The target is a nuclear transport factor 2 family protein from an unclassified Mycobacterium.

Target sequence: MSAEEIVRAATTGHGSGPYREAIKMGNSPESTVRNFLASFTSRNVDDLVAYFSDDAVFIDGPRGVHRGRDAIRSEFDAELSMGFESIEIDVNSLVADGGTVMMEGVENYIIGGKPFFMETIGAFDINADGLITRWRYSYDLHQIMNQIEAAGLNVPT

Starting minibinder: MNIILGLLIMSEETKKKLLSLLEKFEESEDKDSEESIEIRRTVGKELGISEKNVESSLSPVMVEYMIEALEILLNN

The predicted pose of the binder on its target:
Amino acid sequence: MSAEEIVRAATTGHGSGPYREAIKMGNSPESTVRNFLASFTSRNVDDLVAYFSDDAVFIDGPRGVHRGRDAIRSEFDAELSMGFESIEIDVNSLVADGGTVMMEGVENYIIGGKPFFMETIGAFDINADGLITRWRYSYDLHQIMNQIEAAGLNVPT
Amino acid sequence: MNIILGLLIMSEETKKKLLSLLEKFEESEDKDSEESIEIRRTVGKELGISEKNVESSLSPVMVEYMIEALEILLNN
């Protein structure tokens, strides 16, 4: 019964035509996540925070949870003040199912004139307004620590 | 997206100061004492972290990783 009701609702159209047309012409959850990740190249906190809902939750691997847009802004402020010369995120694969987006990628940094990278897996929830309500971000800090150790041993100046 | 990498570009003097403060914080019996709160605020100032976000940005796990990173960088 519920499966048949779902199919019937999908075939008869849901909501008003203008609303459905706006969704078709707007960003999909997939494109929202791709655009969000691409926006890190600007290193602009306002651009990044604009992707989040007011009550969004950012779960930052082992570092903890930032609840609400103000906490998320302050975390981005801190990270982007660290002196990164560039931040670029390569998306290796991404799949979306409705408002859920999962990706695998690599964050690439230049800081102190040296390159570093961090392999990541991310999960996003996107609401009907196209805003991120939840971002879970997983990574292995030992990957970074190993690179820091190598840089410390090989920093000639 | 990684505060630990910011340590790389800090002066040796600053890295030593941060390590001393973070070790004192980690050894504290009461992480919610006024002294412990002030230690994290001082570290946060060095890192550009607002007072409002010190707890979320300098979590106990991050303090452990920062100590490890600073020990690596200072032992060269």
């Amino acid at each position: 019964m519920s499966a048949e009701e779902i199919v019937r609702a999908a075939t008869t159209g849901h909501g008003s035509g203008p609303y459905r047309e706006a969704i078709k012409m707007g960003n999909s959850p997939e494109s929202t996540v791709r655009n969000f990740l691409a926006s890190f190249t600007s290193r602009n906190v306002d651009d990044l925070v604009a992707y989040f809902s007011d009550d969004a939750v950012f779960i930052d691997g082992p570092r903890g949870v930032h609840r609400g847009r103000d906490a998320i802004r302050s975390e981005f402020d801190a990270e982007l003040s660290m002196g990164f010369e560039s931040i670029e995120i390569d998306v290796n694969s991404l799949v979306a199912d409705g408002g859920t987006v999962m990706m695998e990628g690599v964050e690439n940094y230049i800081i102190g004139g040296k390159p570093f990278f961090m392999e990541t897996i991310g999960a996003f929830d996107i609401n009907a307004d196209g805003l991120i309500t939840r971002w879970r971000y997983s990574y292995d800090l030992h990957q970074i620590m190993n690179q820091i150790e190598a840089a410390g041993l090989n920093v000639p100046t | 997206m990684n505060i630990i990498l910011g340590l790389l570009i800090m002066s040796e003097e600053t890295k030593k100061k941060l390590l001393s403060l973070l070790e004192k914080f980690e050894e504290s019996e009461d992480k919610d004492s006024e002294e412990s709160i002030e230690i994290r605020r001082t570290v946060g100032k060095e890192l550009g972290i607002s007072e409002k976000n010190v707890e979320s940005s300098l979590s106990p796990v991050m303090v452990e990783y920062m100590i490890e990173a600073l020990e690596i960088l200072l032992n060269n």

All structures and binding outcomes here come from computation, not from experiment.

The first mutant combines Leu5Lys, Gly6Ala and Leu8Val, and ranks far worse than the starting template. No reliable pose emerges. Leu5, in the binder's first helix, lies among target Phe84, Tyr109, Phe116, Ile144 and Ile148, so burying a charge there is a plausible cause, although the three substitutions cannot be separated.

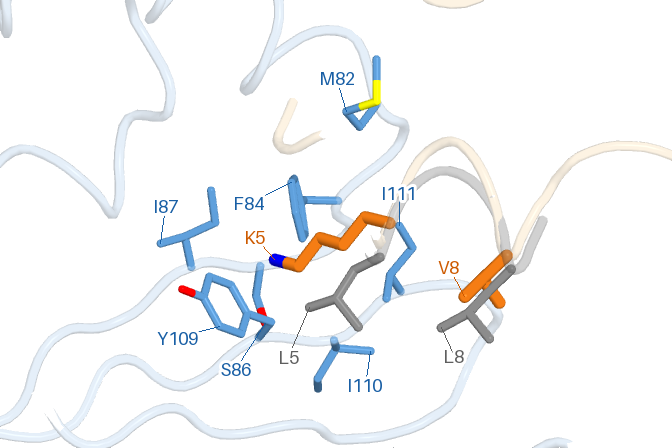
Leu5Lys and Leu8Val overlaid on the template pose near target Phe84, Tyr109 and Ile111, with old side chains gray, new ones orange and target residues blue. In every panel, a dashed line is a polar contact in that particular model; only those that persist from model to model count as bonds in the text.

With Ile3Val, Leu8Gln and Met62Arg, predicted affinity is much lower, and the binder's placement is uncertain. The template's Ile3 meets target Glu79 and Met82, and its Leu8 meets Phe116. Met62, in the fifth helix, rests against target Arg63, which might repel a second arginine.

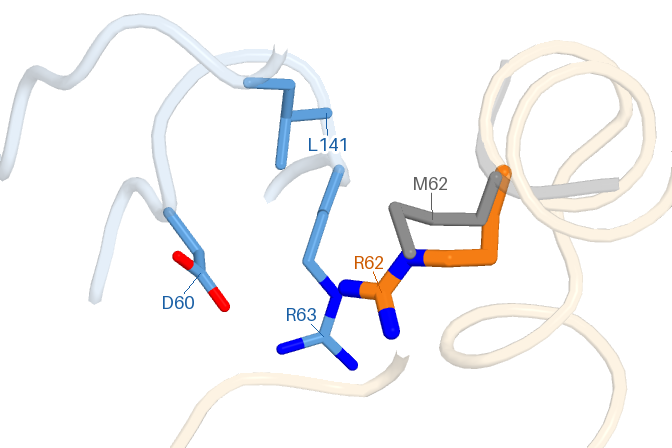
Met62Arg overlaid on the template pose, near target Asp60, Arg63 and Leu141.

The mutant carrying Ile3Leu, Ser57Ala and Ala69His is far inferior by the score and lacks a dependable pose. Alanine cannot reproduce Ser57's hydrogen bond to target Glu75, and histidine may crowd target Met145 where Ala69 fits.

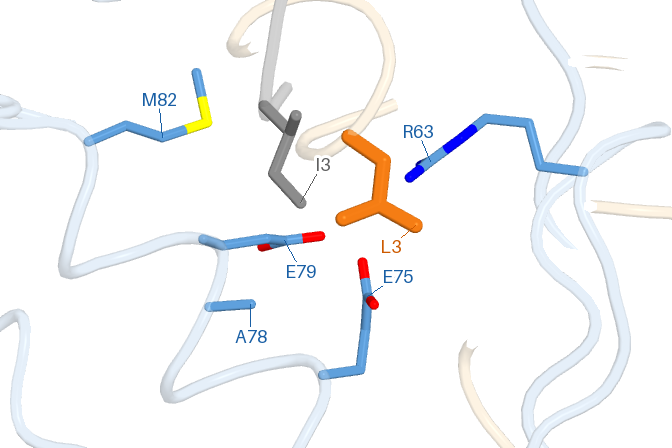
Ile3Leu with target Ala78, Glu79 and Met82.

Met1Ile, Tyr65Asn and Ile72Leu together are expected to make a weaker binder. Residue 1 loses target Phe76 while reaching Phe84 and Ile87. Asn65 only grazes target Leu141 and Met145, which the tyrosine covered, and Leu72 gives up Ile148. Thinner hydrophobic packing along the fifth helix may outweigh any gain at the N-terminus.

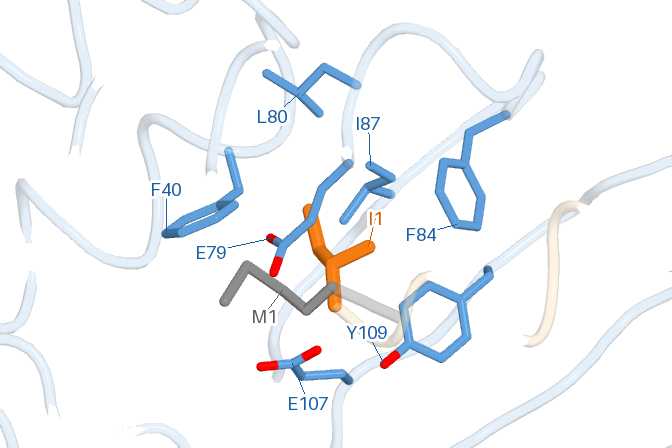
Met1Ile among target Phe40, Phe84, Ile87 and Tyr109.

Leu8Pro alone ranks about level with the template. Proline abandons target Phe116 and merely brushes Ile148, while binder Asn2 and Asn53 gain hydrogen bonds to target Tyr139 and His66. These may offset the lost packing, and leucine appears dispensable here.

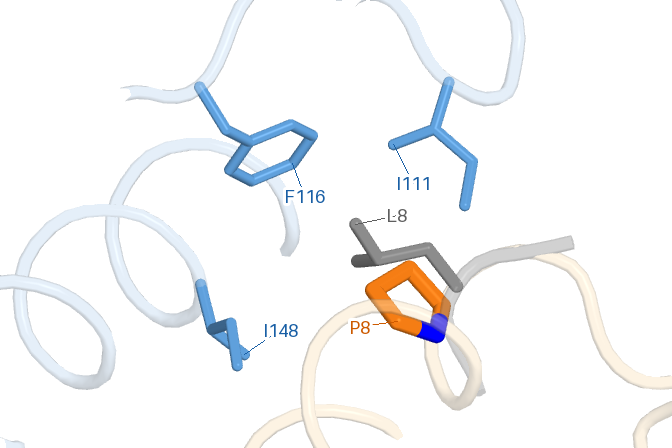
Leu8Pro near target Ile111, Phe116 and Ile148.

Predicted affinity is higher with Phe25Tyr, Glu68Gln and Asn76Gln, and this mutant becomes the template. The contacts offer no clear reason. Residue 25 stays off the interface, Gln68 touches target Met145 less than glutamate did, and residue 76 loses its faint contact with target Gly152 and Leu153. Binder Asn53 gains a hydrogen bond to target His66, but Ser57 loses its bond to Glu75.

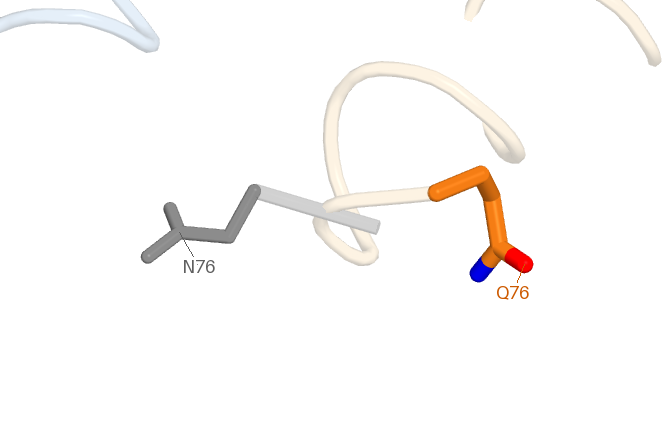
Asn76Gln, with the old binder overlaid on the new pose and no target residue near enough to draw.

Combining Ile3Ala, Gly6Ala and Leu8Phe gives a mutant that ranks far worse. Ala6 now meets target Met82, and Phe8 spreads across Lys114, Phe116, Ala151 and Val155. However, Ala3 retains little of isoleucine's packing against target Arg63 and Met82, and binder Met1 and Asn2 lose contacts, suggesting a loosened N-terminus.

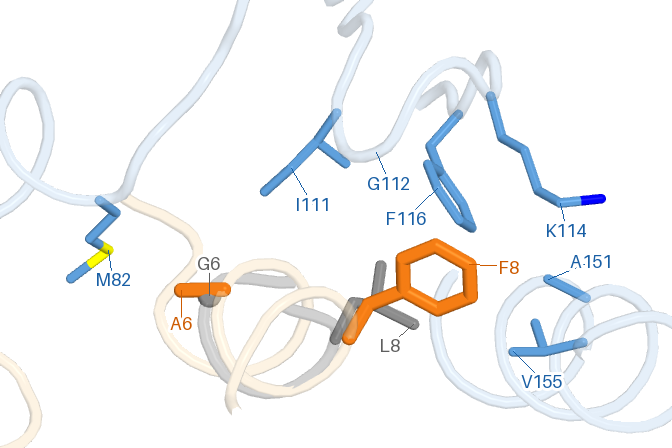
Leu8Phe and Gly6Ala with target Met82, Lys114, Phe116 and Val155.

The Met62Ile, Tyr65Ser and Gln68Tyr mutant is inferior by the score. Tyr68 adds packing on target Met145 and a hydrogen bond to Glu149, but Ile62 loses Pro62, and Ser65 keeps only Met145, surrendering Leu141 and the hydrogen bond to His142. Serine is probably too short to cover this patch.

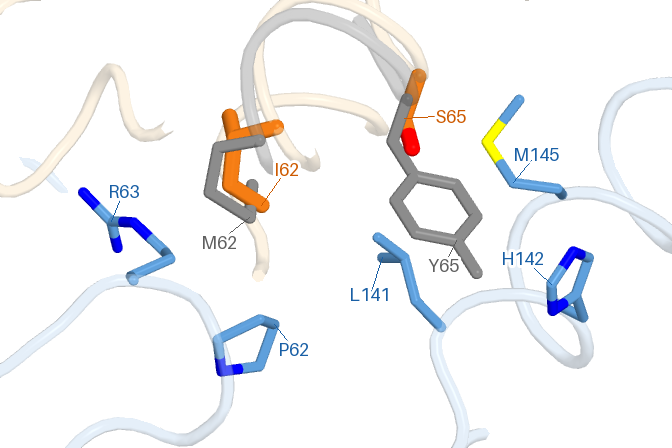
Met62Ile and Tyr65Ser beside target Pro62, Arg63, Leu141 and His142.

A much weaker binder is expected from Leu5Met, Leu8Tyr and Ala69Pro, for which no convincing pose is found. Two substitutions reshape leucines lying against target Phe116 and Ile148. The third removes a backbone hydrogen-bond donor within the fifth helix and could distort it opposite target Met145.

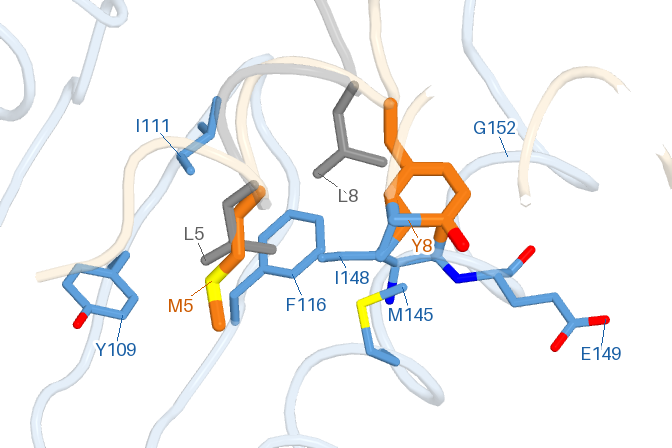
Leu5Met and Leu8Tyr near target Tyr109, Phe116 and Ile148.

Leu8His, Asn53Lys and Gln68Asn lower the predicted affinity sharply and leave the pose unresolved. Histidine brings polarity to a hydrophobic contact, while lysine may be too long to replace Asn53, which bonds from the fourth helix to target His66 and the Ala71 backbone. Gln68 had little contact to lose.

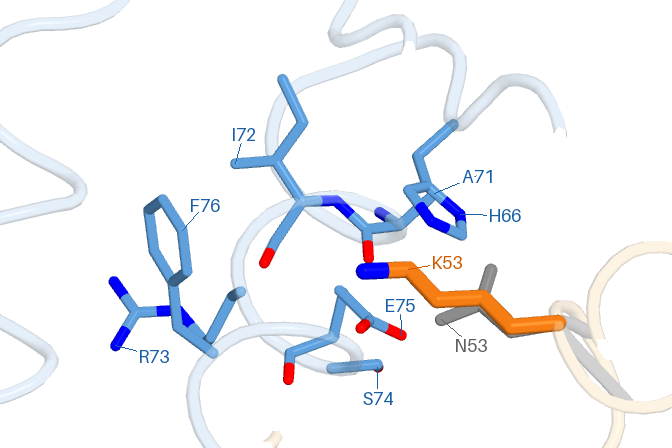
Asn53Lys overlaid on the template pose, near target His66, Ala71 and Ser74.

The mutant with Leu8Val, Asn53Ser and Tyr65Glu ranks better and takes over as template. The pose shifts. Val8 preserves contact with target Phe116 and Ile148, and Ser53 exchanges asparagine's partners for the Ser74 backbone and Ala78. Glu65 leaves target His142 and Met145, keeps Leu141 and forms a salt bridge with Arg63, to which binder Met1 and Asn2 also now hydrogen-bond. This polar network is an attractive explanation, though the mutant isolates no single substitution.

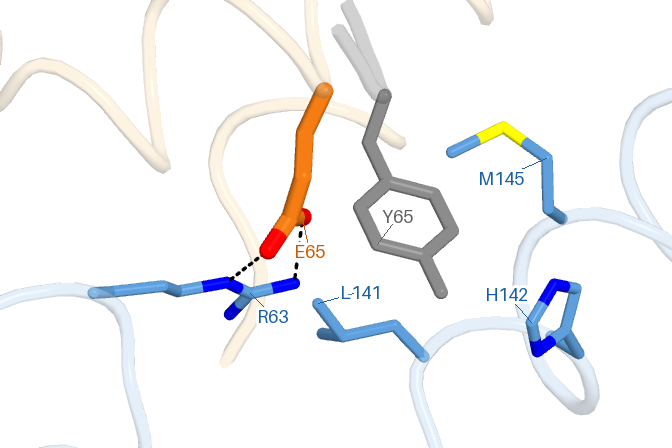
Tyr65Glu with target Arg63, Leu141, His142 and Met145.

Lys52His, Met62Ile and Ile72Pro yield a mutant of lower predicted affinity. Residue 52 remains marginal beside target Ser74, and residue 62 still meets Arg63. Pro72 loses target Met145 and may disturb the helix end, while binder Ile3 slips from target Ala78 and Glu79.

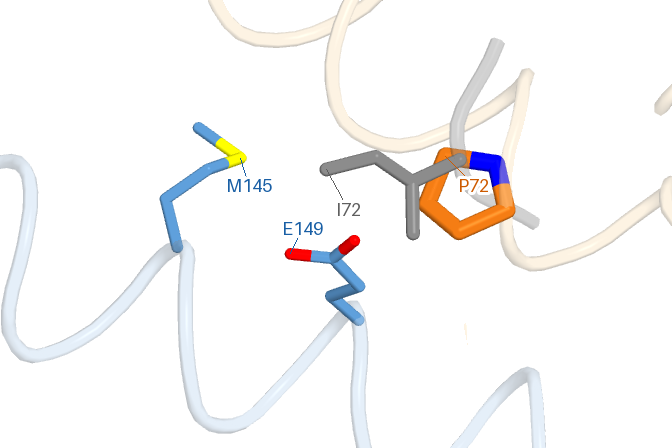
Ile72Pro beside target Met145 and Glu149.

By the score, Glu65His alone is far inferior. Histidine packs against target Leu141 and Met145 but forfeits the salt bridge, and binder Asn2 loses its hydrogen bonds to target Arg63 and Tyr109. The negative charge therefore seems to matter, perhaps by also positioning the arginine for Asn2.

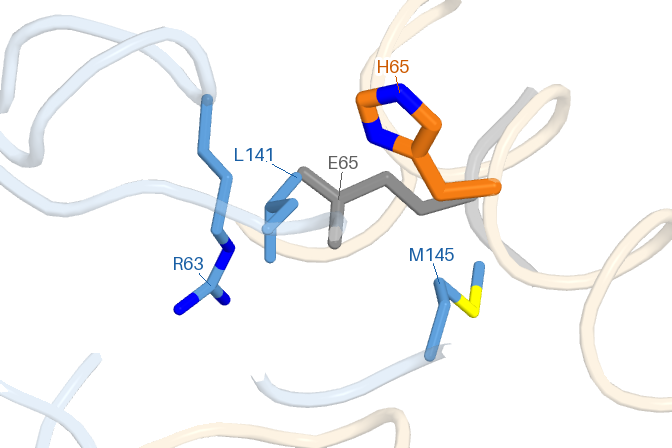
Glu65His with target Arg63, Leu141 and Met145.

Met62Ile by itself leaves predicted affinity essentially unchanged, and the template stays. Either side chain lies against target Arg63, and the loss of two contacts from binder Met1 and Ile3 has little apparent cost. The drop in the earlier mutant of this template thus probably arose from Lys52His or Ile72Pro.

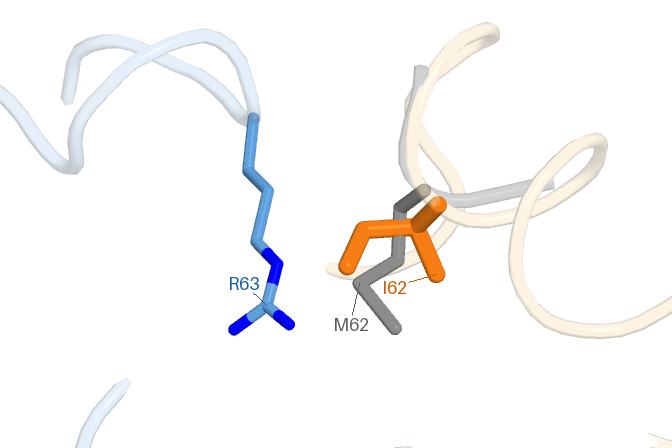
Met62Ile against target Arg63.

Together, Ile4Ser, Glu65Met and Leu73Phe rank far worse, with no trustworthy pose. Binder Ile4 and Leu73 both contact target Ile148; one becomes small and polar, the other bulkier. Methionine also cannot form the salt bridge to target Arg63.

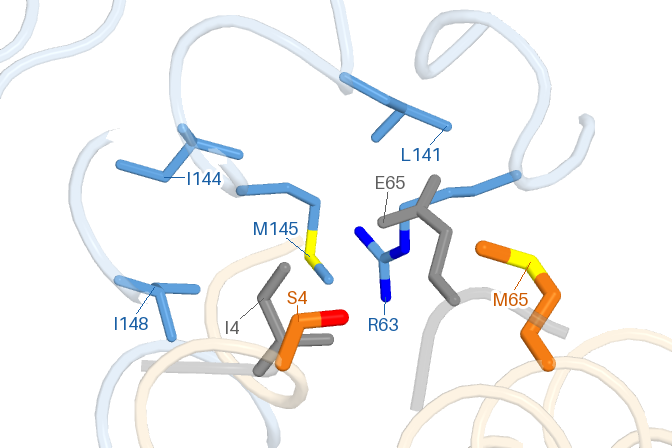
Ile4Ser and Glu65Met near target Arg63, Leu141 and Ile148.

The single substitution Ile3Met is expected to give a stronger binder and is carried forward. Methionine keeps target Ala78 and Met82 but releases Glu79. Elsewhere, binder Ile4 gains target Ile144, Ile72 gains Ile148, and Glu65 hydrogen-bonds to Tyr139, although Asn2 and Leu5 each lose a contact. The flexible, unbranched side chain may let both helices settle more favorably.

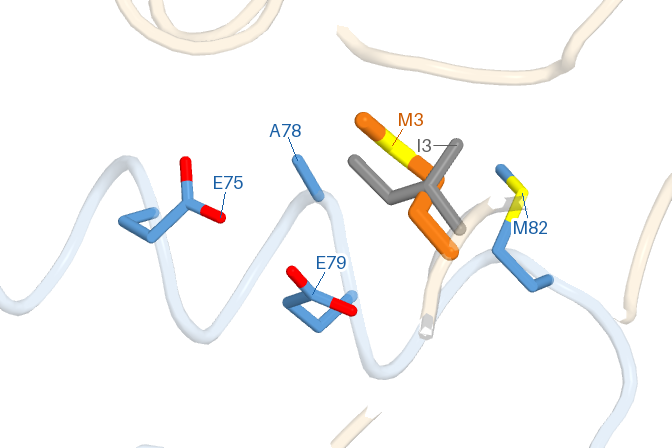
Ile3Met with target Ala78, Glu79 and Met82.

Predicted affinity falls steeply with Leu47Arg, and no pose can be assigned with confidence. Leu47, in the third helix, scarcely reaches target Ser81 and Met82, so its contacts do not explain the loss. It may instead support the binder's own fold.

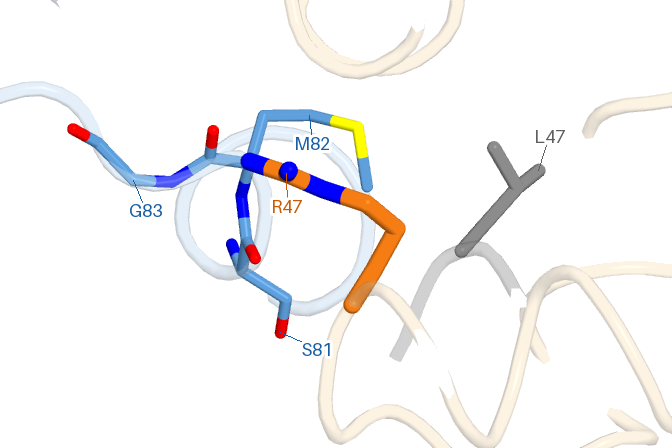
Leu47Arg overlaid on the template pose, near target Ser81, Met82 and Gly83.

Glu65Tyr, which restores the original residue, ranks worse. Tyrosine again covers target Leu141, His142 and Met145, but the salt bridge to Arg63 and the hydrogen bond to Tyr139 disappear, as does binder Asn2's bond to Arg63. As with histidine, ring packing seems a poor exchange for the charge pair.

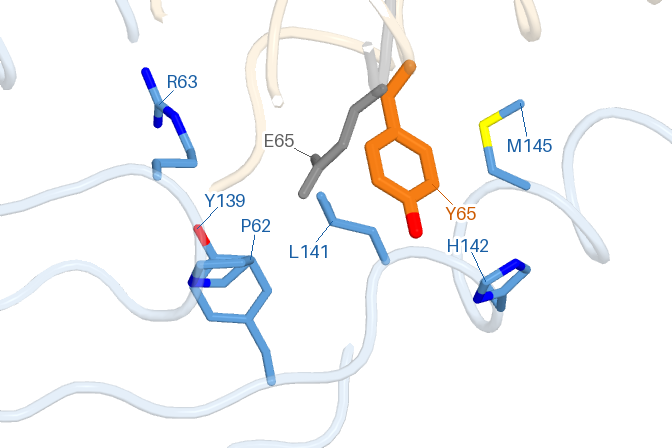
Glu65Tyr with target Arg63, Tyr139, Leu141, His142 and Met145.

The best design overall is the Ile3Met mutant, which also inherits Leu8Val, Phe25Tyr, Asn53Ser, Tyr65Glu, Glu68Gln and Asn76Gln. It ranks far better than the starting design, and its interface is predicted with confidence.

Final minibinder: MNMILGLVIMSEETKKKLLSLLEKYEESEDKDSEESIEIRRTVGKELGISEKSVESSLSPVMVEEMIQALEILLNQ

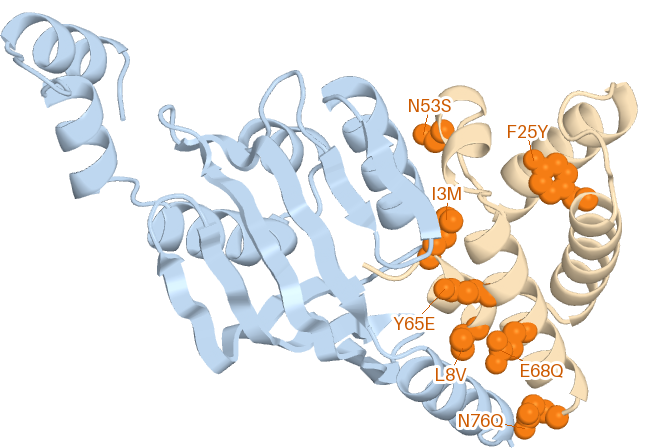
The final complex, with the target pale blue, the binder pale orange and the side chains that differ from the start as orange spheres.

For this target, the predictions favor a largely hydrophobic interface secured by a charge pair. Binder Met1 reaches target Phe40, Phe76 and Ile87, Leu5 lies among Phe84, Tyr109 and Phe116, and Ile4, Ala69, Ile72 and Leu73 cover the surface around Met145 and Ile148. The clearest preferences, each isolated by a single substitution, are methionine at binder position 3, against target Ala78 and Met82, and glutamate at 65, paired with target Arg63. Binder Asn2 and the serines at 53, 57 and 59 supply further hydrogen bonds, while position 8 accommodates valine and position 62 takes methionine or isoleucine.

The predictions disfavor histidine or tyrosine in place of binder Glu65, and arginine at 47. Polar residues at 4 or 5, arginine at 62, lysine at 53 and prolines in the fifth helix also look best avoided, although these appear only in combination with other substitutions.